Side-chain swaps in a nanobody against a DUF3788 protein

The target is a DUF3788 domain-containing protein from Bacillota.

Target sequence: MYERMLDKKTEPLFDEMISYCGDAGKLWLELDGYLKDELKMKGCIRFPYGNKYGWSMKYSLKSKHICDVFAENGAFMALIRISNDAINSIYNGLSDYAKAVWNNKYPCGSGGWLNYRVTCKEQLQDLMKIIETKANY

Starting nanobody, numbered sequentially along the chain: EVQLVESGGGLVQPGGSLTLSCAASGFKFSSDSMAWYRQAPGKKRELVAFILFNGNADYMDSVKGRFTISRDNAKNSVYLQMNSLRAEDTAVYYCAAINNITFEWSWGQGTLVTVSS

Here is the predicted structure of the unmutated complex.
């Protein structure tokens, strides 16, 4: 479960990444549309961190890297670096799931790296808040 | 270059049916995924249904079992059959295309569906 697309020689189409996610694919389409249409981000498919991570859609706003979203079997996972100050501004409104992801972050500077898996709408809604907060920060 | 034109919206009573159509033009390559979104007054635009290039379709829970998305690649058209319509289905419905090469979304102008007694 949550197997990633790890074959660097076989670049997927976005449709293939969405299909790979199963029921979570519709949640990724909602996220992708929100990030591009509302937040004016650009996306590109890449293989950023080797065979341990796999193929992702990289989201950026102008020259600012926002996150990578990795296709997983039955889910997708956003890899996001975000500061303590940014998360603290929204922390009390986050679900217990999102708080737990933040509390288990890989610490880095004055913040850390989140590995945020989405399998349901509530998890998606909190992810959108986190990404928007980073984009505006 | 991509143009999406929706049609088929209108006023319908609760429990009624409508078929929305979306005609696409300007496609050099017809392998895009297609989707229907809707936006009710004062609400954010939300996904309703999508259909991938390979024909695989899925629906948000609020419409599953009542709505059917289909595509006719020979006519560059996508359709949304809406049955058992409810007041909460009232919205402007937008056709969208997602390009599998550029990852860009293209949007139509929308067609209004009103479900009211």
């Amino acid at each position: 479960m949550y197997e990633r697309m790890l074959d660097k020689k076989t670049e997927p189409l976005f449709d293939e990444m969405i299909s790979y996610c199963g029921d979570a694919g519709k949640l990724w389409l909602e996220l992708d549309g929100y990030l591009k249409d509302e937040l004016k981000m650009k996306g590109c498919i890449r293989f950023p961190y080797g065979n341990k991570y796999g193929w992702s859609m990289k989201y950026s706003l102008k020259s600012k890297h926002i996150c990578d979203v990795f296709a997983e079997n039955g889910a997708f996972m956003a890899l996001i670096r975000i500061s303590n100050d940014a998360i603290n501004s929204i922390y009390n409104g986050l679900s217990d799931y999102a708080k737990a992801v933040w509390n288990n972050k890989y610490p880095c500077g004055s913040g850390g790296w989140l590995n945020y898996r989405v399998t349901c709408k509530e998890q998606l809604q909190d992810l959108m808040k986190i990404i928007e907060t980073k984009a505006n920060y | 270059e991509v143009q999406l034109v929706e049609s088929g919206g209108g006023l319908v009573q609760p429990g009624g049916s409508l078929t929305l159509s979306c005609a696409a033009s300007g496609f050099k390559f017809s392998s895009d995924s297609m989707a229907w979104y809707r936006q009710a007054p004062g609400k954010k635009r939300e996904l309703v249904a999508f259909i991938l290039f390979n024909g695989n379709a899925d629906y948000m829970d609020s419409v599953k079992g009542r709505f059917t998305i289909s595509r006719d690649n020979a006519k560059n058209s996508v359709y949304l059959q809406m049955n058992s319509l409810r007041a909460e289905d009232t919205a402007v419905y937008y056709c969208a295309a997602i390009n599998n090469i550029t990852f860009e979304w293209s949007w139509g102008q929308g067609t209004l569906v009103t479900v009211s007694s």

All structures and binding outcomes described here are predicted, and none has been measured.

The first variant puts threonine in place of Ser31 in the binder's CDR1, and the calculation is indifferent. Neither side chain keeps a contact with the target, so the starting design remains the incumbent.

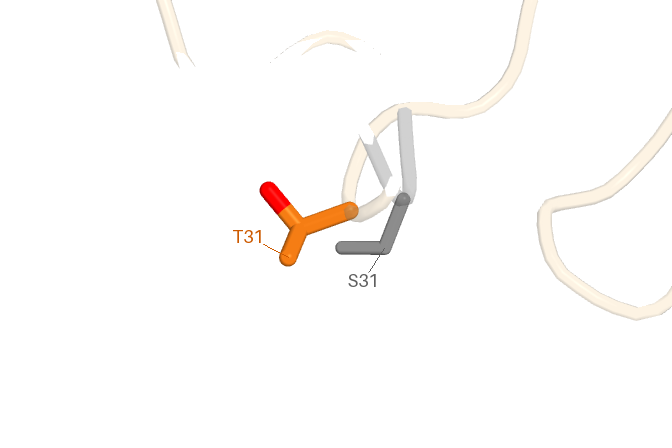
Threonine in place of Ser31, with the old side chain gray, the new one orange and no target residue (otherwise blue) near enough to draw. Here and below, any dashes link polar atoms that lie close in one sampled model; a bond that most other predictions lack is treated as absent in the text.

Tyrosine in place of Phe53 in CDR2 is predicted to be tolerated, without benefit. It keeps the backbone hydrogen bond to target Asp15 and adds packing against target Leu13 and Asp15, but binder Asn100 loses its bond to the backbone of target Phe14. These changes may cancel, and the swap is dropped.

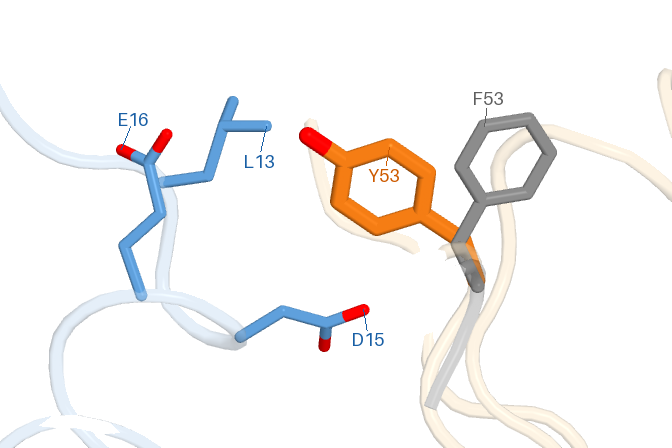
Tyrosine in place of Phe53, beside target Leu13, Asp15 and Glu16.

Arginine in place of Asp58 in CDR2 is strongly disfavored by the calculation. The aspartate forms a salt bridge with target Lys26, despite lying near target Asp23, whereas the variant cannot be placed reliably on the target. Losing that bridge is a likely cause, and Asp58 stays.

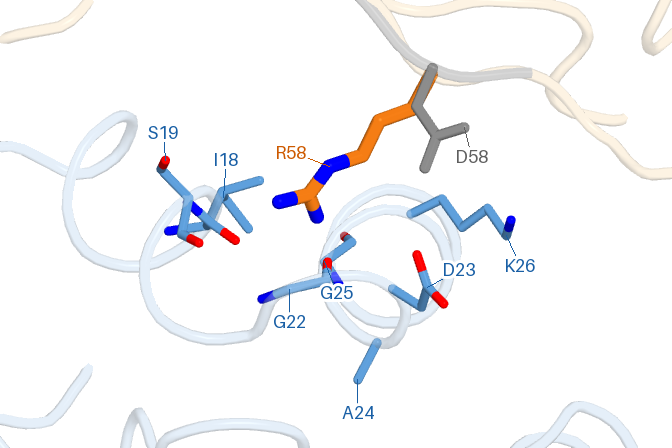
Arginine in place of Asp58, overlaid on the incumbent's pose near target Asp23 and Lys26.

Together, threonine in place of Ser33 in CDR1 and glutamate in place of Phe103 in CDR3 are expected to hurt. Thr33 preserves the hydrogen bond to target Asp15. Glu103 keeps the backbone bond to target Lys36 and contact with Ile45 and Met57, but gives up target Phe14 and Cys44, while binder Asn100 loses its bond to Phe14. A carboxylate probably suits this nonpolar patch poorly, although the effects of the two swaps cannot be separated. Neither is kept.

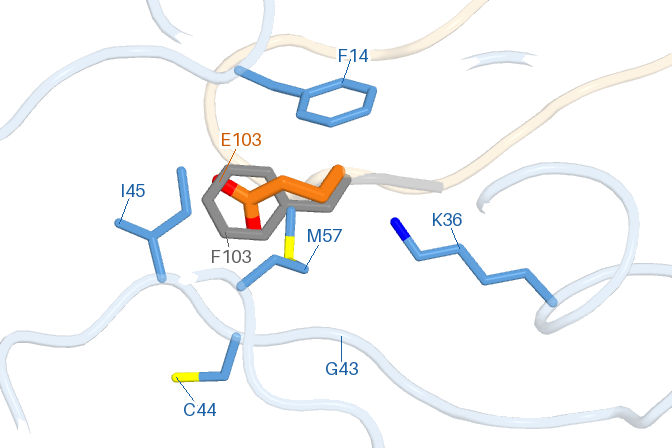
Glutamate in place of Phe103, among target Phe14, Lys36, Cys44, Ile45 and Met57.

Arginine in place of Phe50 in CDR2 is predicted to be very damaging and is discarded. The phenyl ring rests against target Ile18, Lys26 and Leu29, and with arginine no dependable binding mode emerges. A positive charge plausibly fits badly between two aliphatic residues and a lysine.

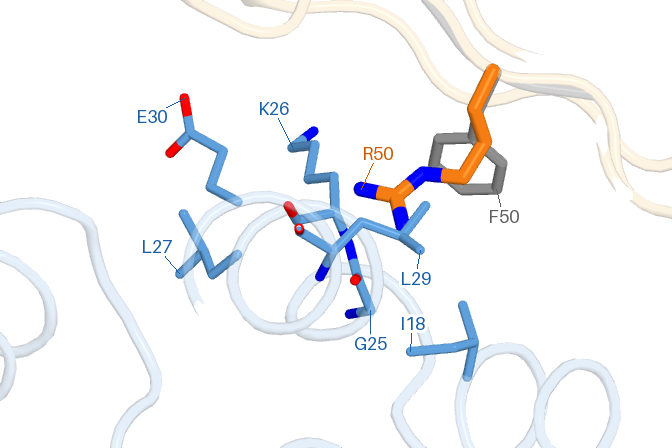
Arginine in place of Phe50, overlaid on the incumbent's pose near target Ile18, Lys26, Leu29 and Glu30.

The calculation disfavors tyrosine in place of Asn100 in CDR3. Asparagine hydrogen-bonds to the backbone of target Phe14 and Asp15 and to the Asp15 side chain. Tyrosine holds no lasting contact, and binder Met60 also parts from target Lys26. The small amide, which is retained, seems to fit a polar site that the bulky ring cannot use.

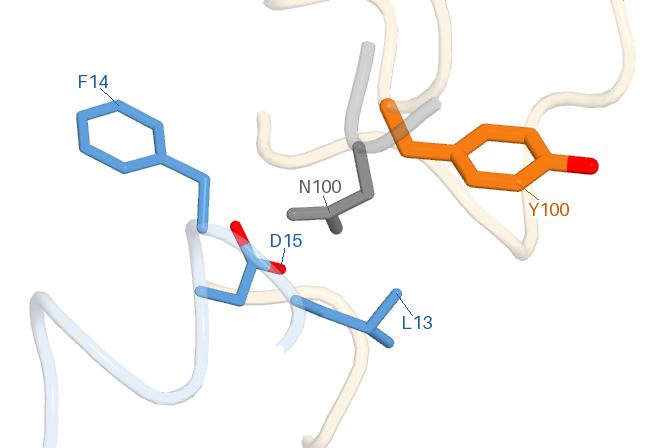
Tyrosine in place of Asn100, near target Leu13, Phe14 and Asp15.

Glutamate in place of binder Phe50 is expected to hurt badly. The ring's packing against target Ile18, Lys26 and Leu29 gives way to an uncertain pose, even though glutamate could in principle pair with the lysine. Since both charges fare poorly, loss of the ring is the likelier explanation, and Phe50 stays.

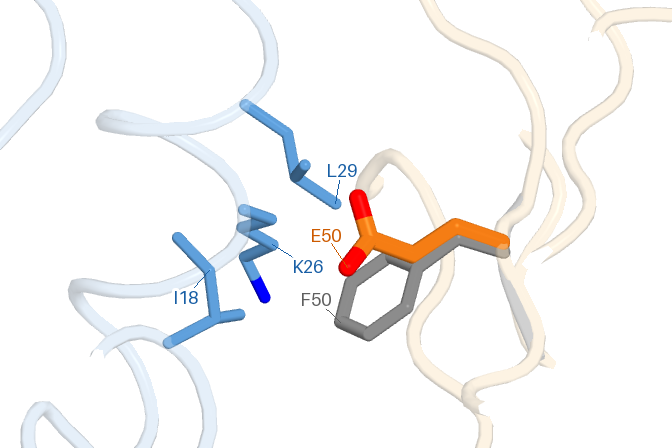
Glutamate in place of Phe50, overlaid on the incumbent's pose near target Ile18, Lys26 and Leu29.

With threonine in place of binder Asp58, the variant is heavily disfavored and is set aside. A neutral side chain cannot form the salt bridge to target Lys26, and the modelled complex becomes unreliable. Removing the carboxylate thus appears costly even without reversing the charge.

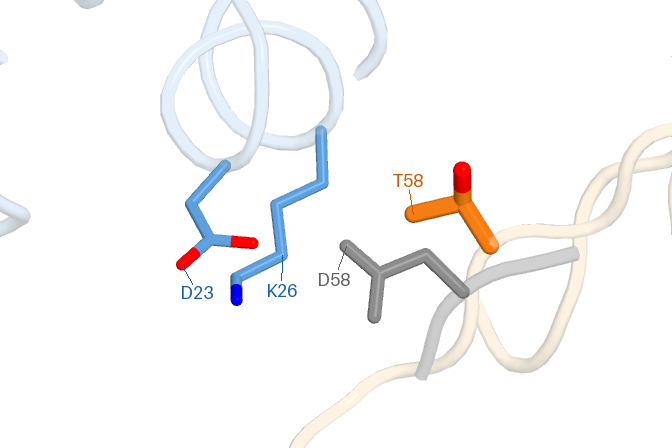
Threonine in place of Asp58, beside target Asp23 and Lys26.

Methionine in place of binder Phe50 is predicted to be severely damaging, leaving the incumbent unchanged. No well-defined arrangement replaces the contacts with target Ile18, Lys26 and Leu29. Methionine is nonpolar but flexible, which suggests that this site needs the flat, rigid shape of a ring as well as its hydrophobicity.

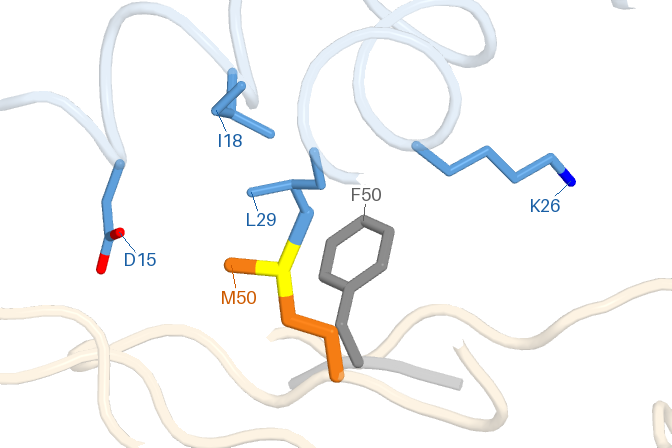
Methionine in place of Phe50, with target Asp15, Ile18, Lys26 and Leu29.

Isoleucine in place of Ser33 in CDR1 is favored by the calculation. It trades serine's hydrogen bond to target Asp15 for packing against target Phe14, Asp15 and Leu29, while binder Asn100 loses part of its hold on Asp15. Covering nonpolar surface apparently outweighs those losses, and this variant becomes the incumbent.

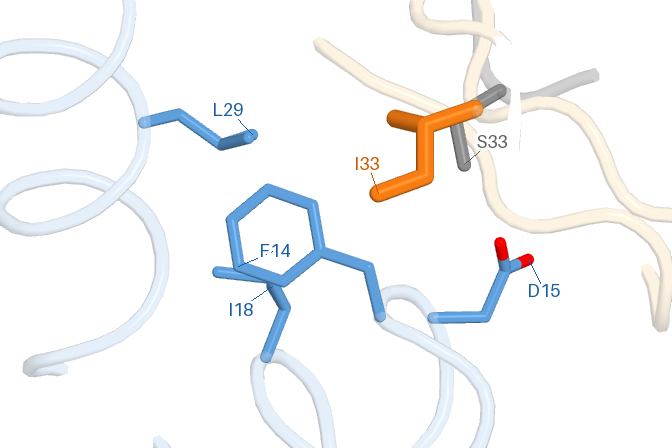
Isoleucine in place of Ser33, among target Phe14, Asp15, Ile18 and Leu29.

Tyrosines in place of both Asp32 in CDR1 and Phe50 in CDR2 are predicted to be tolerated, with no net gain. Asp32 only grazes target Asp15, and Tyr32 makes no persistent contact. Tyr50 meets target Ile18, Lys26 and Leu29 just as phenylalanine does, consistent with a need for an aromatic ring. Binder Asn100 gains contacts with target Leu13 and Asp15, but neither swap is carried forward.

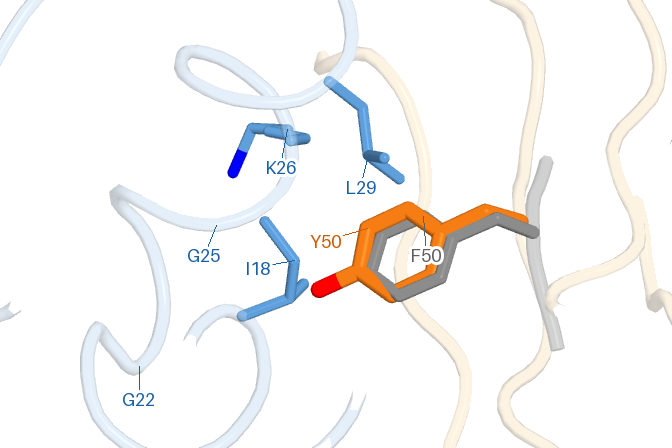
Tyrosine in place of Phe50, near target Ile18, Lys26 and Leu29.

Phenylalanine in place of Ile98 in CDR3 is expected to help and joins the incumbent. Both residues lie against target Phe14. Binder Asn100 gains target Leu13, while binder Leu47, Phe103 and Trp105 lose packing against target Glu30, Phe14 and Asp32, respectively. The contacts alone do not explain the gain, though an aromatic partner may suit Phe14 better.

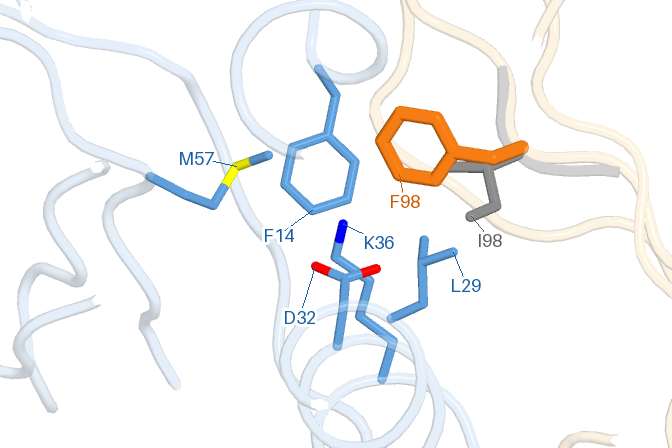
Phenylalanine in place of Ile98, with target Phe14, Leu29, Asp32, Lys36 and Met57.

Valine in place of Leu52 in CDR2 is disfavored by the calculation. Leucine spans target Asp15, Ile18 and Ser19, whereas valine reaches only Asp15. Binder Leu47 picks up target Leu29 and Glu30, but binder Met60 loses target Lys26. Valine is probably too short, and leucine stays.

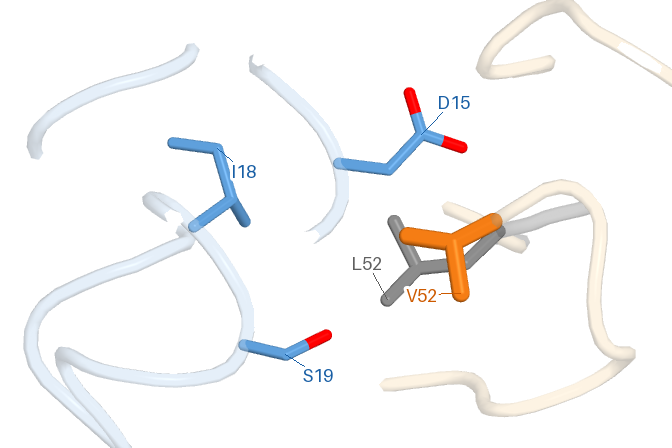
Valine in place of Leu52, near target Asp15, Ile18 and Ser19.

Arginine in place of Phe53 in CDR2 is predicted to be advantageous. The backbone hydrogen bond to target Asp15 persists, and the new side chain adds packing and a salt bridge with the same residue. Binder Asp61 also gains a salt bridge to target Lys26. Charge pairing, which neither phenylalanine nor tyrosine offers, likely accounts for the benefit, and Arg53 is carried forward.

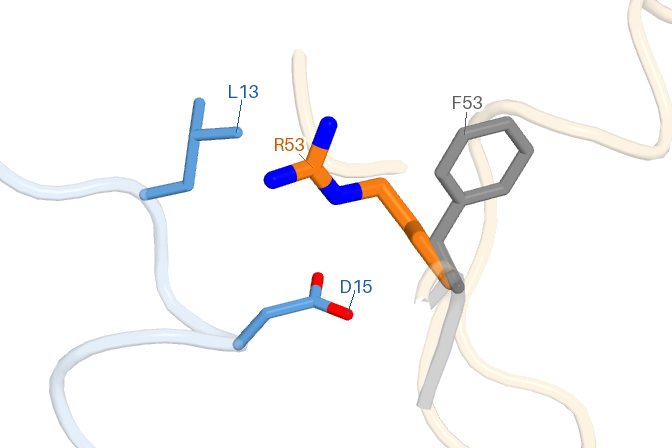
Arginine in place of Phe53, beside target Leu13 and Asp15.

Lysine in place of Asn56 in CDR2 is expected neither to help nor to hurt. Asparagine has no stable partner on the target, while lysine hydrogen-bonds to target Ser19. That bond may barely repay the cost of ordering a long side chain, and the incumbent stands.

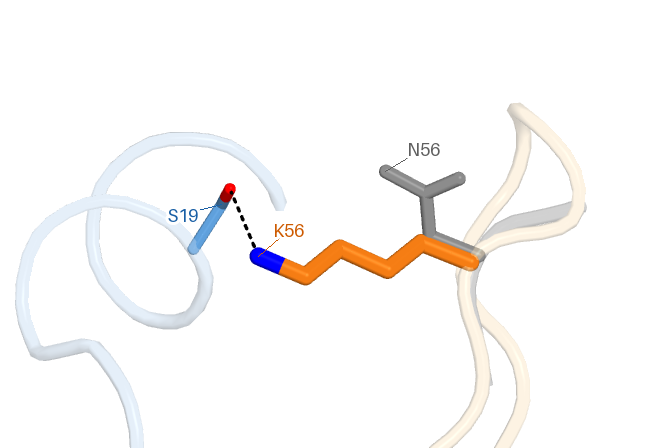
Lysine in place of Asn56, beside target Ser19.

Threonine in place of Asn54 in CDR2 leaves the prediction essentially unchanged and is not adopted. Neither residue engages the target. The salt bridge from binder Arg53 moves from target Asp15 to Glu16, apparently an even exchange.

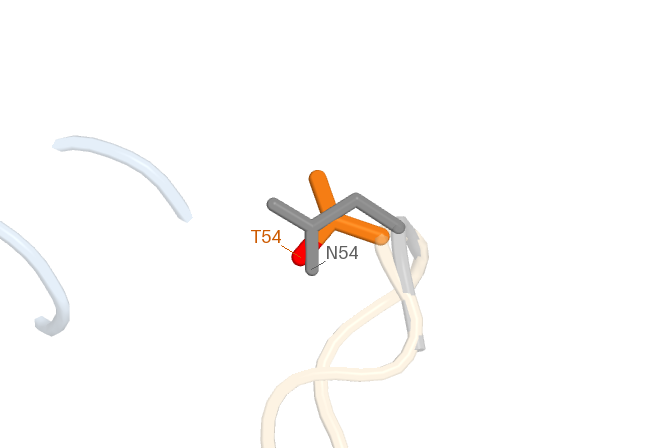
Threonine in place of Asn54, with no target residue near enough to draw.

A variant combining lysine in place of binder Asn56 with leucine in place of binder Phe103 is favored by the calculation. Lys56 only brushes target Ser19. Leu103 loses target Gly43 but keeps the backbone bond to Lys36 and the packing against Cys44, Ile45 and Met57. Elsewhere, binder Leu52 gains target Ser19, binder Arg53 adds a bridge to target Glu16, binder Ile33 loses target Phe14, and binder Asn100 shifts a bond from the side chain of target Asp15 to its backbone. Because Lys56 alone is neutral, the gain probably comes from Leu103 or from the pairing. Both swaps enter the incumbent.

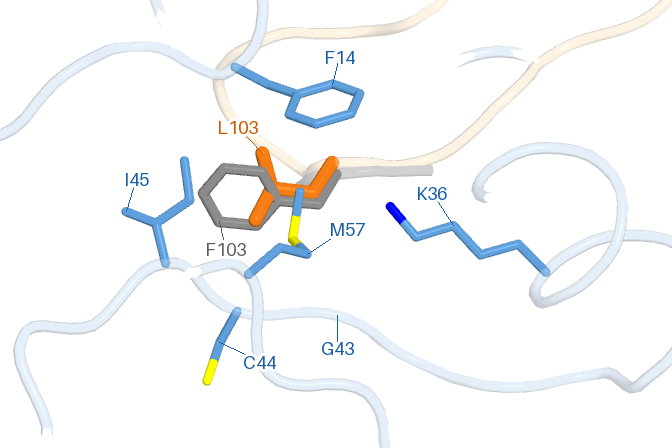
Leucine in place of Phe103, among target Lys36, Gly43, Cys44, Ile45 and Met57.

Valine in place of Leu103 in CDR3 is predicted to be tolerated but no better, so leucine stays. Valine retains the backbone bond to target Lys36 and contact with Ile45 and Met57, but not Cys44. New packing of binder Ile33 against target Phe14, and of binder Leu47 against target Glu30, may compensate.

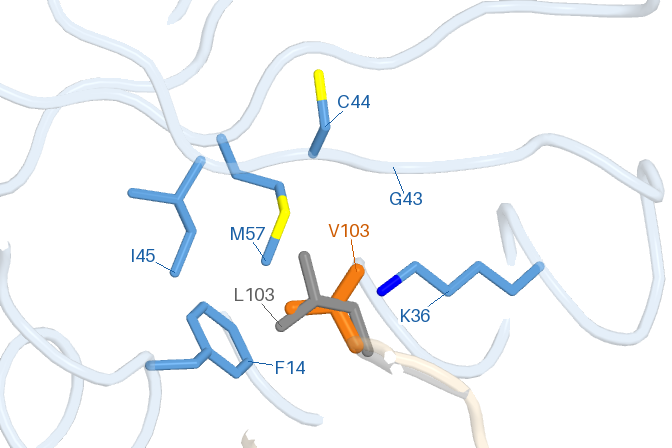
Valine in place of Leu103, among target Lys36, Cys44, Ile45 and Met57.

The best design carries Ile33, Arg53, Lys56, Phe98 and Leu103. The calculation strongly favors it over the starting nanobody and models its interface with confidence.

Final sequence: EVQLVESGGGLVQPGGSLTLSCAASGFKFSSDIMAWYRQAPGKKRELVAFILRNGKADYMDSVKGRFTISRDNAKNSVYLQMNSLRAEDTAVYYCAAFNNITLEWSWGQGTLVTVSS

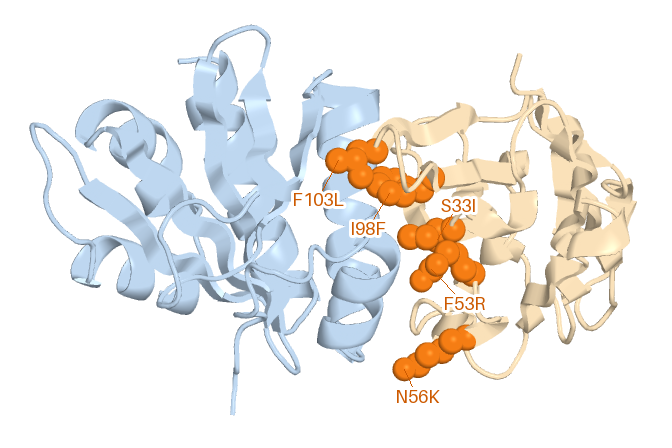
The final complex, with the target pale blue, the binder pale orange and the side chains that differ from the start as orange spheres.

Against this target, the predictions favor well-fitted nonpolar side chains supported by matched charges. The binder does best with an aromatic ring at position 50 against target Ile18, Lys26 and Leu29, isoleucine at 33 against target Asp15 and Leu29, phenylalanine at 98 against target Phe14, and the reach of leucine at 52. At 103, leucine or valine suffices to cover target Ile45 and Met57. The preferred polar residues are aspartate at 58 for target Lys26, arginine at 53 for target Asp15 and Glu16, and asparagine at 100 for the target backbone at Phe14 and Asp15. Binder Arg45, Trp105 and Trp107 also contact the target helix between Leu29 and Asp37, but are untested.

The changes most to be avoided, by these predictions, are removing the ring at 50 or the carboxylate at 58. Shortening Leu52, putting a bulky ring at 100 and probably placing an acid at 103 are also disfavored. Single swaps at binder positions 31, 54 and 56 make little computed difference.